# Designing a minibinder against a ketosteroid isomerase-like protein

The target is a ketosteroid isomerase-like protein from Alphaproteobacteria.

Target sequence: MTGKELAEAVFGRVDAMKPEAFAELLTEDGSFTFGNFPAAVGREAAAQAVSDFFAGIDGISHDIQDVWESGDTVIVKLGVTYDRKDGQSITLPCANIWTCRDGKIADYRIYMDVNPVFA

Starting binder sequence: SEIRRRVEELVYLLRGMGPAEMYFAFRAVLTARGVKNRSSEFIADIQELIRLINRAQQDGSEAALEEAVEFVESQSEKLRELVRLAVEELREQQ

Folding the sequences together gives this model.
């Protein structure tokens, strides 16, 4: 599975708002880290973190702009559209950096300024 | 009131945080205290509380703080419990 195919699988599951299906793409001990915040470690914790975030929005959509691979590392450049509960939709730039192991994501990192989603 | 004191302390303990930082701080409190039942209504209440705290910090006025207090008083027991737990947990990080 190429990095691009993996990114399509990841964001297909996230855009469908299926947190357990997303977490299956992580290793059992995989970490999910948003910016400077503490990692959610393990599939259950990662699924919970994603599920909690979904509870505060009406929809999410990822536009995959570029994918790079180097060894076990995948880097994804994204535009992410959030449908806020107040009826507004906003699109923000985002990067993901993943370290993969055995065809799964062992370290999932998100880099973006998400403050406008909470404002 | 006790709720007012807790909200005042919470505003102080969250000083210097942007809204996203506040969101993740509340998430960490929920995780640390084993709170698992997180309905979309409860998450929306957390997001509204963050908005009100952010305004209270920006304004510095008694009116902005009172709005946050009134929201916590009127909204739900689960939100009032979160405020109590957050004060306790965030104090330990000072």
């Amino acid at each position: 599975m190429t990095g691009k195919e993996l990114a399509e699988a990841v964001f297909g599951r996230v855009d469908a708002m299926k947190p357990e299906a997303f977490a299956e793409l992580l290793t059992e001990d995989g970490s999910f880290t948003f910016g400077n915040f503490p990692a959610a470690v393990g599939r259950e914790a990662a699924a919970q973190a994603v599920s909690d975030f979904f509870a505060g929005i009406d929809g999410i959509s990822h536009d995959i702009q570029d994918v790079w691979e180097s060894g076990d590392t995948v880097i994804v450049k994204l535009g992410v559209t959030y449908d806020r509960k107040d009826g507004q939709s906003i699109t923000l730039p985002c990067a993901n950096i993943w370290t993969c192991r055995d065809g799964k994501i062992a370290d999932y990192r998100i880099y973006m300024d998400v403050n406008p989603v909470f404002a | 009131s006790e709720i007012r004191r807790r909200v005042e302390e919470l505003v102080y303990l969250l000083r210097g945080m942007g809204p996203a930082e506040m969101y993740f701080a509340f998430r960490a409190v929920l995780t640390a205290r084993g709170v698992k039942n997180r309905s979309s209504e409860f998450i929306a209440d957390i997001q509204e509380l963050i908005r009100l705290i952010n305004r209270a910090q920006q304004d510095g006025s008694e009116a902005a703080l009172e709005e946050a207090v009134e929201f916590v008083e009127s909204q739900s027991e689960k939100l009032r419990e979160l405020v109590r737990l957050a004060v306790e947990e965030l104090r330990e990080q000072q």

All structures and effects on binding described here were predicted by computer rather than measured.

## Binder helix 2 and the target's Asp52

When arginine 27 was changed to glycine in the starting binder, which served as the first template, predicted binding held steady. Arg27, in helix 2, had packed against the target's Ala49 and Asp52 and formed a salt bridge with Asp52. Glycine made no lasting contact, and the binder's Arg38 also lost its salt bridge to Asp52.

Elsewhere, the binder's Tyr23 gained packing and a backbone hydrogen bond at the target's Gly56, and its Arg51 reached the target's Ala119. These gains may have offset the losses. The template was unchanged.

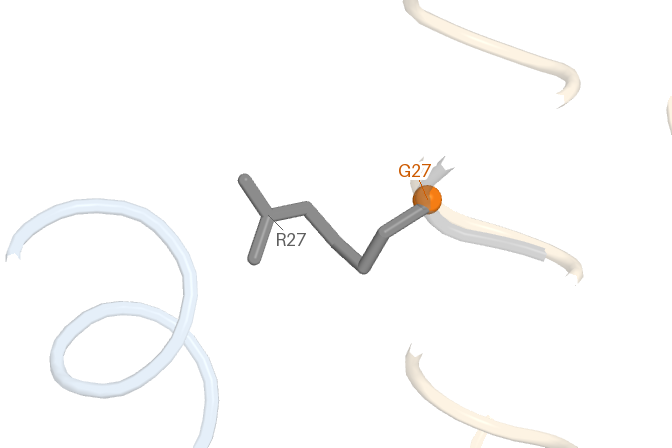
Arginine 27 to glycine, with the old binder laid onto the new pose and no target residue near enough to draw; in the close-ups, old side chains are gray, new ones orange and target residues blue. These views use one predicted model apiece and draw its polar contacts as dashes; the text follows the consensus of the predictions, so the two can differ.

Changing tyrosine 23 to valine gave weaker predicted binding than the template. This helix 2 tyrosine had rested against the target's Phe53 and Phe118, whereas the valine design could not be placed on the target with confidence. A short, branched side chain probably could not reach across that aromatic surface. Tyr23 was retained.

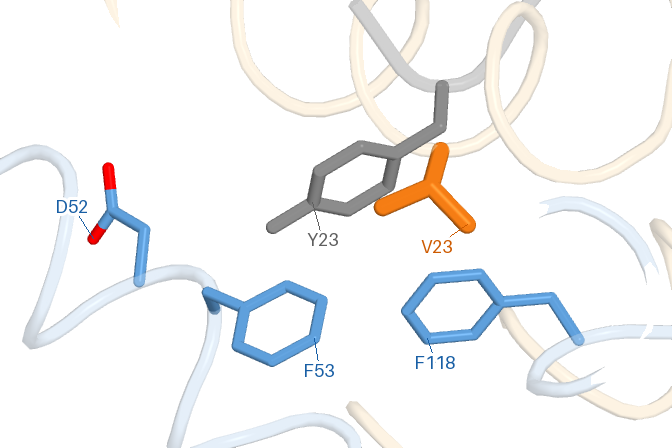
Tyrosine 23 to valine, with the target's Asp52, Phe53 and Phe118.

The next design changed threonine 31 to arginine, and the substitution was predicted to be strongly stabilizing for binding. Thr31, in helix 2, had made no consistent target contact, but the longer, positively charged arginine formed a salt bridge with the target's Asp52.

The binder's Phe24 now also packed on Asp52, and its Tyr23 packed on the target's Gly56 and hydrogen-bonded to that residue's backbone. The binder's Arg38 gave up its bridge to Asp52, and its Ile43 left the target's Ala55. Position 31 appeared to be a better place from which to pair with the aspartate. This design became the template.

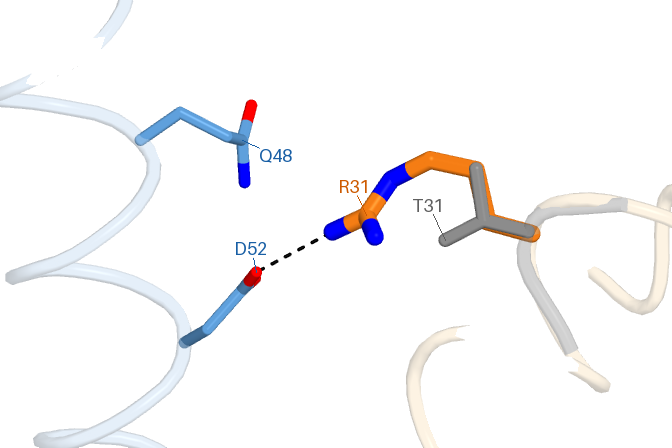
Threonine 31 to arginine, with the old binder laid onto the new pose and the target's Gln48 and Asp52 drawn.

## Binder helices 3 and 4 and the loop before helix 3

Substituting glutamate 70 with serine left the binder's predicted affinity about the same. Neither residue at this helix 4 position held a contact with the target, so the loss of a negative charge there seemed to matter little. The substitution was not carried forward.

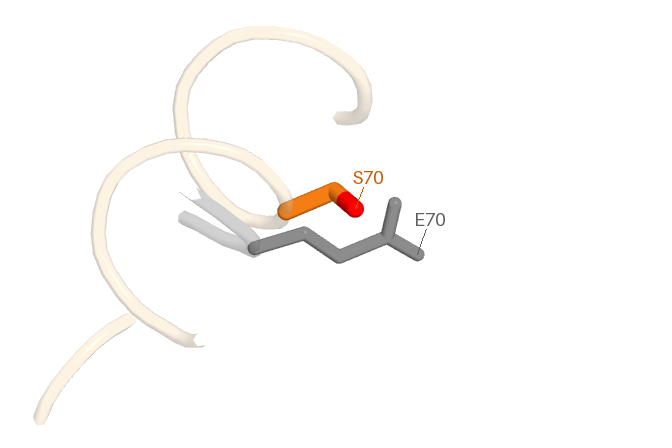
Glutamate 70 to serine, with no target residue close enough to show.

With asparagine 54 changed to histidine, the modelled complex weakened sharply. Asn54, in helix 3, had no persistent target contact, and the histidine design yielded no reliable pose. The bulkier ring might have disturbed the binder's own packing, but the contacts offered no explanation. Asn54 stayed.

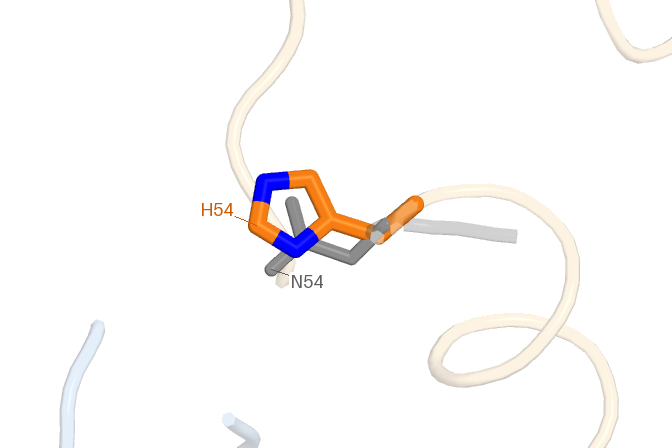
Asparagine 54 to histidine, with no target residue within drawing range.

When serine 39 was changed to arginine in the template, predicted binding declined steeply. Ser39, in the loop leading into helix 3, had not engaged the target consistently, and the arginine design had no dependable placement. No lost contact at that position accounted for the drop, and the serine was kept.

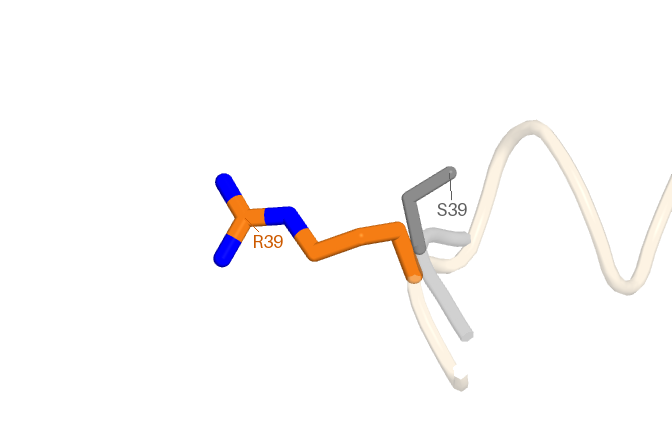
Serine 39 to arginine, with the variant laid onto the earlier design's pose and no target residue near enough to draw.

Compared with the template, a design changing alanine 44 to aspartate was predicted to bind more weakly. Ala44, in helix 3, had made no stable target contact. The aspartate only grazed the target's Lys85, while the binder's Ala20 gained packing on the target's Val114.

An acid near a lysine can look attractive, but no salt bridge appeared. The aspartate may have paid for shedding water without finding a partner, and it also favors a helix less than alanine does. The template kept Ala44.

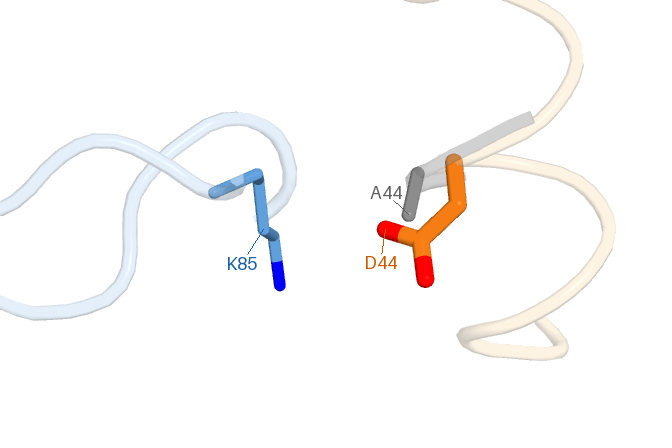
Alanine 44 to aspartate, with the target's Lys85.

## The surfaces facing the target's Phe118 and Asp52

Changing tyrosine 23 to isoleucine was predicted to be strongly destabilizing for binding. In this template, Tyr23 packed on the target's Gly56 and Phe118 and hydrogen-bonded to the backbone of Asp52 and Gly56. The isoleucine design, like the valine one, produced no trustworthy pose. Both residues lack tyrosine's flat ring and hydroxyl, which suggested that hydrophobicity alone was not enough. The substitution was dropped.

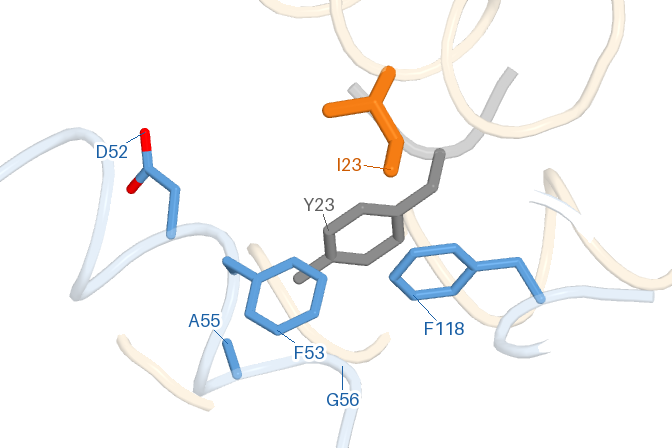
Tyrosine 23 to isoleucine, with the target's Asp52, Phe53, Ala55, Gly56 and Phe118.

Substituting isoleucine 50 with valine lowered the binder's predicted affinity. Both side chains at this helix 3 position just brushed the target's Phe118, so the contacts did not explain the difference. Losing a methylene group may have loosened the packing beside the interface. Ile50 remained.

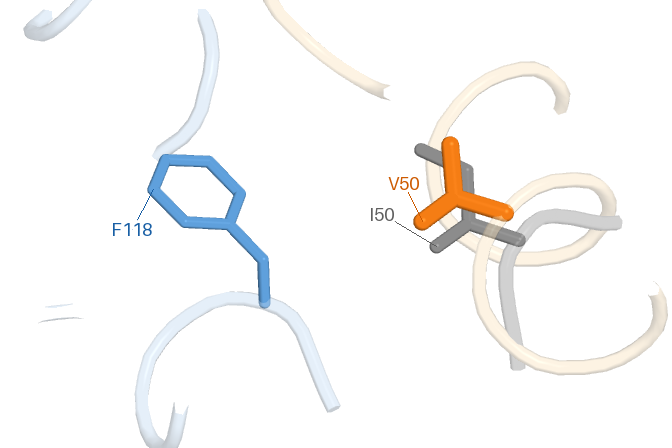
Isoleucine 50 to valine, with the target's Phe118.

Owing to a change of arginine 27 to isoleucine, the modelled complex strengthened. Arg27 had both packed on the target's Asp52 and formed a salt bridge with it. Isoleucine preserved the packing without the charge.

With the binder's Arg31 already paired to Asp52, another arginine may have been redundant, and a compact nonpolar side chain could cover the site with less loss of flexibility. The glycine result, although obtained before Arg31 was present, had also suggested that the charge at position 27 was dispensable. This design became the template, carrying Ile27 and Arg31.

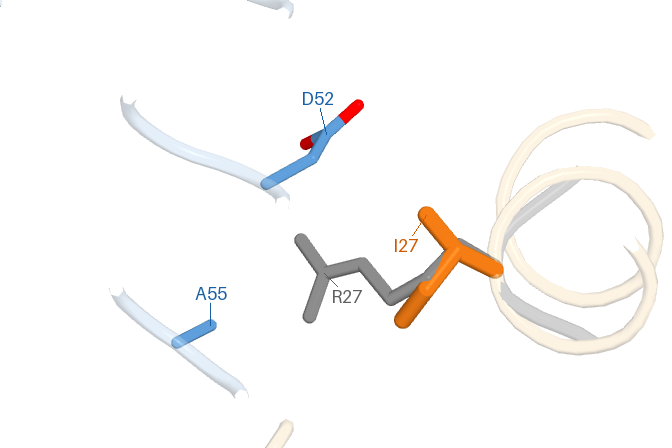
Arginine 27 to isoleucine, with the target's Asp52 and Ala55.

When arginine 31 was changed to phenylalanine, predicted binding fell sharply. The salt bridge to the target's Asp52 disappeared, and the ring found no regular contact in its place. The binder's Gln47 also lost hydrogen bonds to the backbone of the target's Lys85 and Val117. Together with the threonine result, this suggested that position 31 needed a positive charge with sufficient reach, which bulk could not replace. Arg31 was retained.

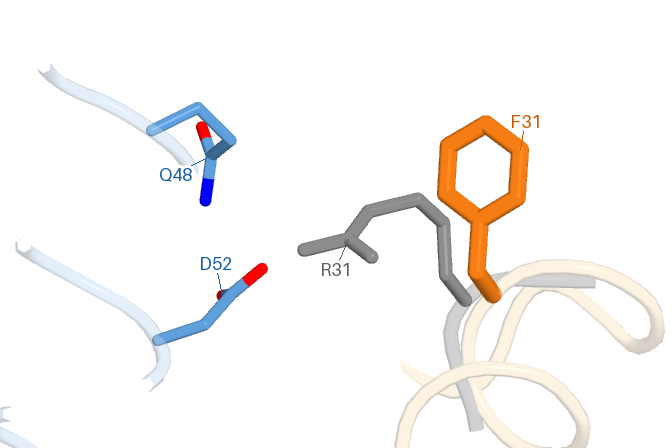
Arginine 31 to phenylalanine, with the target's Gln48 and Asp52.

## The target's Lys85 and Gly56, and binder helix 5

A design changing isoleucine 43 to glutamate had weaker predicted binding than the template. Both residues at this helix 3 position packed against the target's Lys85, but the glutamate formed no salt bridge with it. The binder's Ser40 and Gln47 lost their hydrogen bonds to Lys85, and its Tyr23 no longer packed on the target's Gly56, although Gln47 gained a bond to the Gly56 backbone.

Lysine has a long hydrocarbon stem beneath its charged tip, and isoleucine probably suited that stem better. Ile43 stayed in the template.

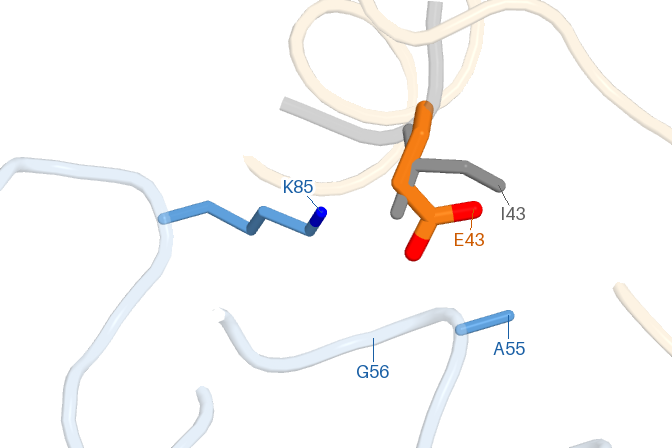
Isoleucine 43 to glutamate, with the target's Ala55, Gly56 and Lys85.

Changing tyrosine 23 to tryptophan was predicted to destabilize binding. Tryptophan kept the packing on the target's Gly56 and Phe118, added Ala55, and still hydrogen-bonded to the Asp52 backbone, but it lost tyrosine's bond to the Gly56 backbone.

The binder's Phe24 gained packing on the target's Phe34. Its Gln47 exchanged backbone bonds with the target's Lys85 and Val117 for a bond with Gly56, and its Ser40 lost the bond to Lys85. An aromatic ring seemed able to hold a pose where valine and isoleucine had not, but tyrosine's size and hydroxyl probably fitted best. Tyr23 was kept.

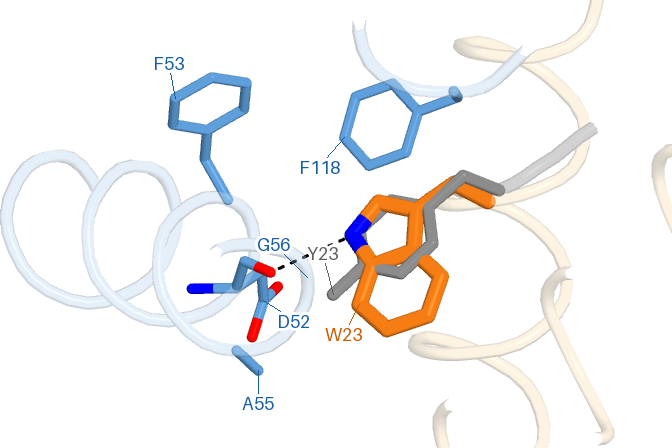
Tyrosine 23 to tryptophan, with the target's Asp52, Phe53, Ala55, Gly56 and Phe118.

Substituting leucine 82 with valine raised the binder's predicted affinity. Neither residue at this helix 5 position maintained a target contact, so any effect was presumably indirect, perhaps through the packing of the binder's helices.

The binder's Gln47 switched its hydrogen bonding from the backbone of the target's Lys85 and Val117 to that of Gly56. The same switch had occurred in the weaker tryptophan design, so it could not explain the gain by itself. Val82 joined Ile27 and Arg31 in the new template.

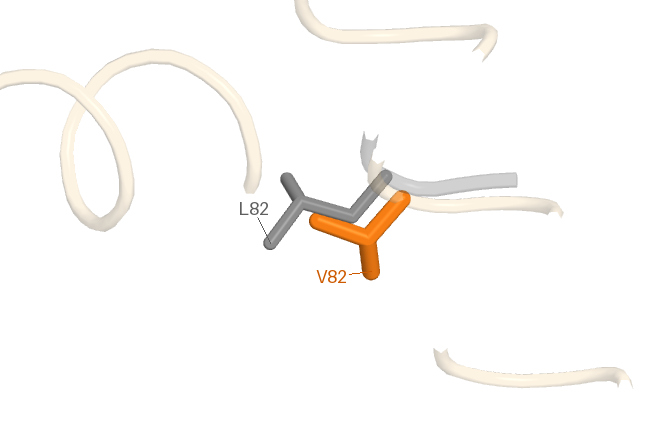
Leucine 82 to valine, with no target residue close enough to show.

With serine 39 changed to arginine on this template, the modelled complex stayed about as strong as before. Neither loop residue made a lasting target contact. The same substitution had caused a steep predicted drop before Ile27 and Val82 were present, so its effect seemed to depend on the surrounding sequence, for reasons the contacts did not reveal. The template kept Ser39.

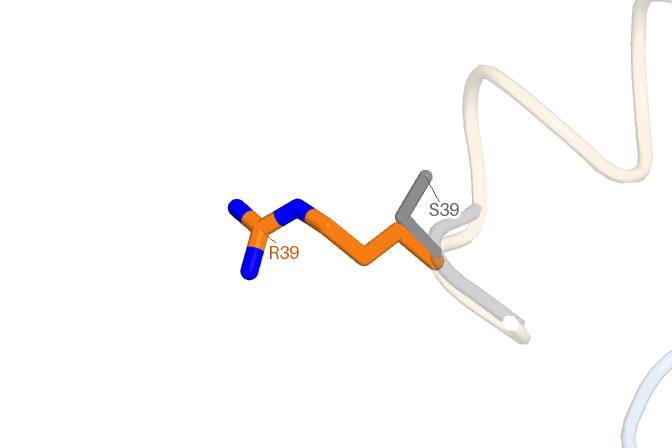
Serine 39 to arginine, with no target residue within drawing range.

When alanine 44 was changed to aspartate on this template, predicted binding declined greatly. Alanine and aspartate each touched the target's Lys85 only lightly, but with the aspartate, the binder's Ile43 and Gln47 both lost their packing on that lysine. The acid again formed no salt bridge, and here it appeared to unsettle its neighbors' contacts as well. Ala44 was retained.

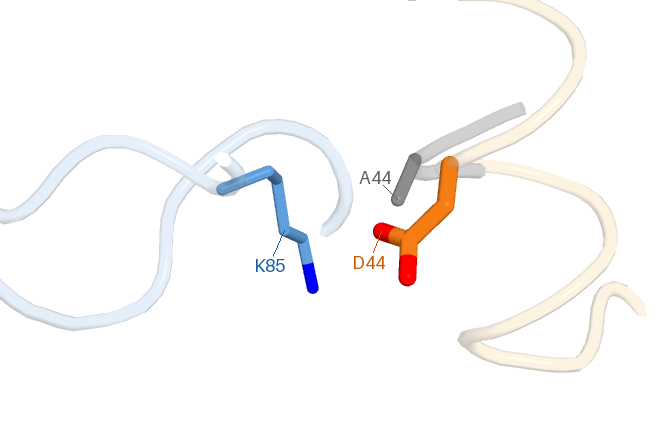
Alanine 44 to aspartate, with the target's Lys85.

## What the target wants from a binder

The best design combined threonine 31 to arginine, arginine 27 to isoleucine and leucine 82 to valine. It had a confidently modelled interface and was predicted to bind far better than the starting binder.

Final binder sequence: SEIRRRVEELVYLLRGMGPAEMYFAFIAVLRARGVKNRSSEFIADIQELIRLINRAQQDGSEAALEEAVEFVESQSEKLREVVRLAVEELREQQ

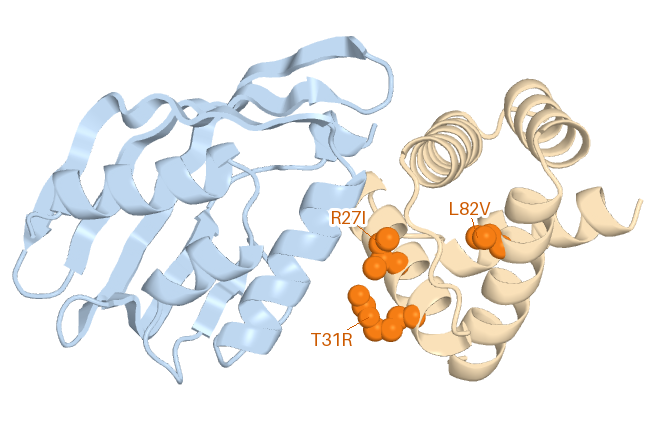
The whole final complex, with the target in pale blue, the binder in pale orange and the side chains that differ from the start as orange spheres.

On binder helix 2, the predictions favored tyrosine at position 23, packing on the target's Gly56 and Phe118 and hydrogen-bonding to the backbone of Asp52 and Gly56. They favored arginine at 31, pairing with Asp52 and packing on Gln48, alongside a nonpolar isoleucine at 27.

The rest of this face was never varied. The binder's Pro19 and Ala20 lay against the target's Asn115 and Phe118, with a backbone hydrogen bond between Ala20 and Asn115. Its Glu21 and Phe24 covered the target's Phe37, and Phe24 also met Asp52 and Phe53.

On binder helix 3, the predictions favored a nonpolar isoleucine at 43 and a small alanine at 44 beside the target's Lys85. Among the unvaried binder residues, Ser40 hydrogen-bonded to that lysine, Gln47 lay against Gly56, Lys85 and Phe118, and Arg51 packed on Ala119. Positions with little or no target contact mattered too, with Ile50, Asn54 and Val82 each preferred to the alternative tried.

The predictions argued against branched aliphatic residues or tryptophan at 23, against giving up the arginine at 31, and against acids at 43 or 44, where being near the target's lysine did not produce a salt bridge.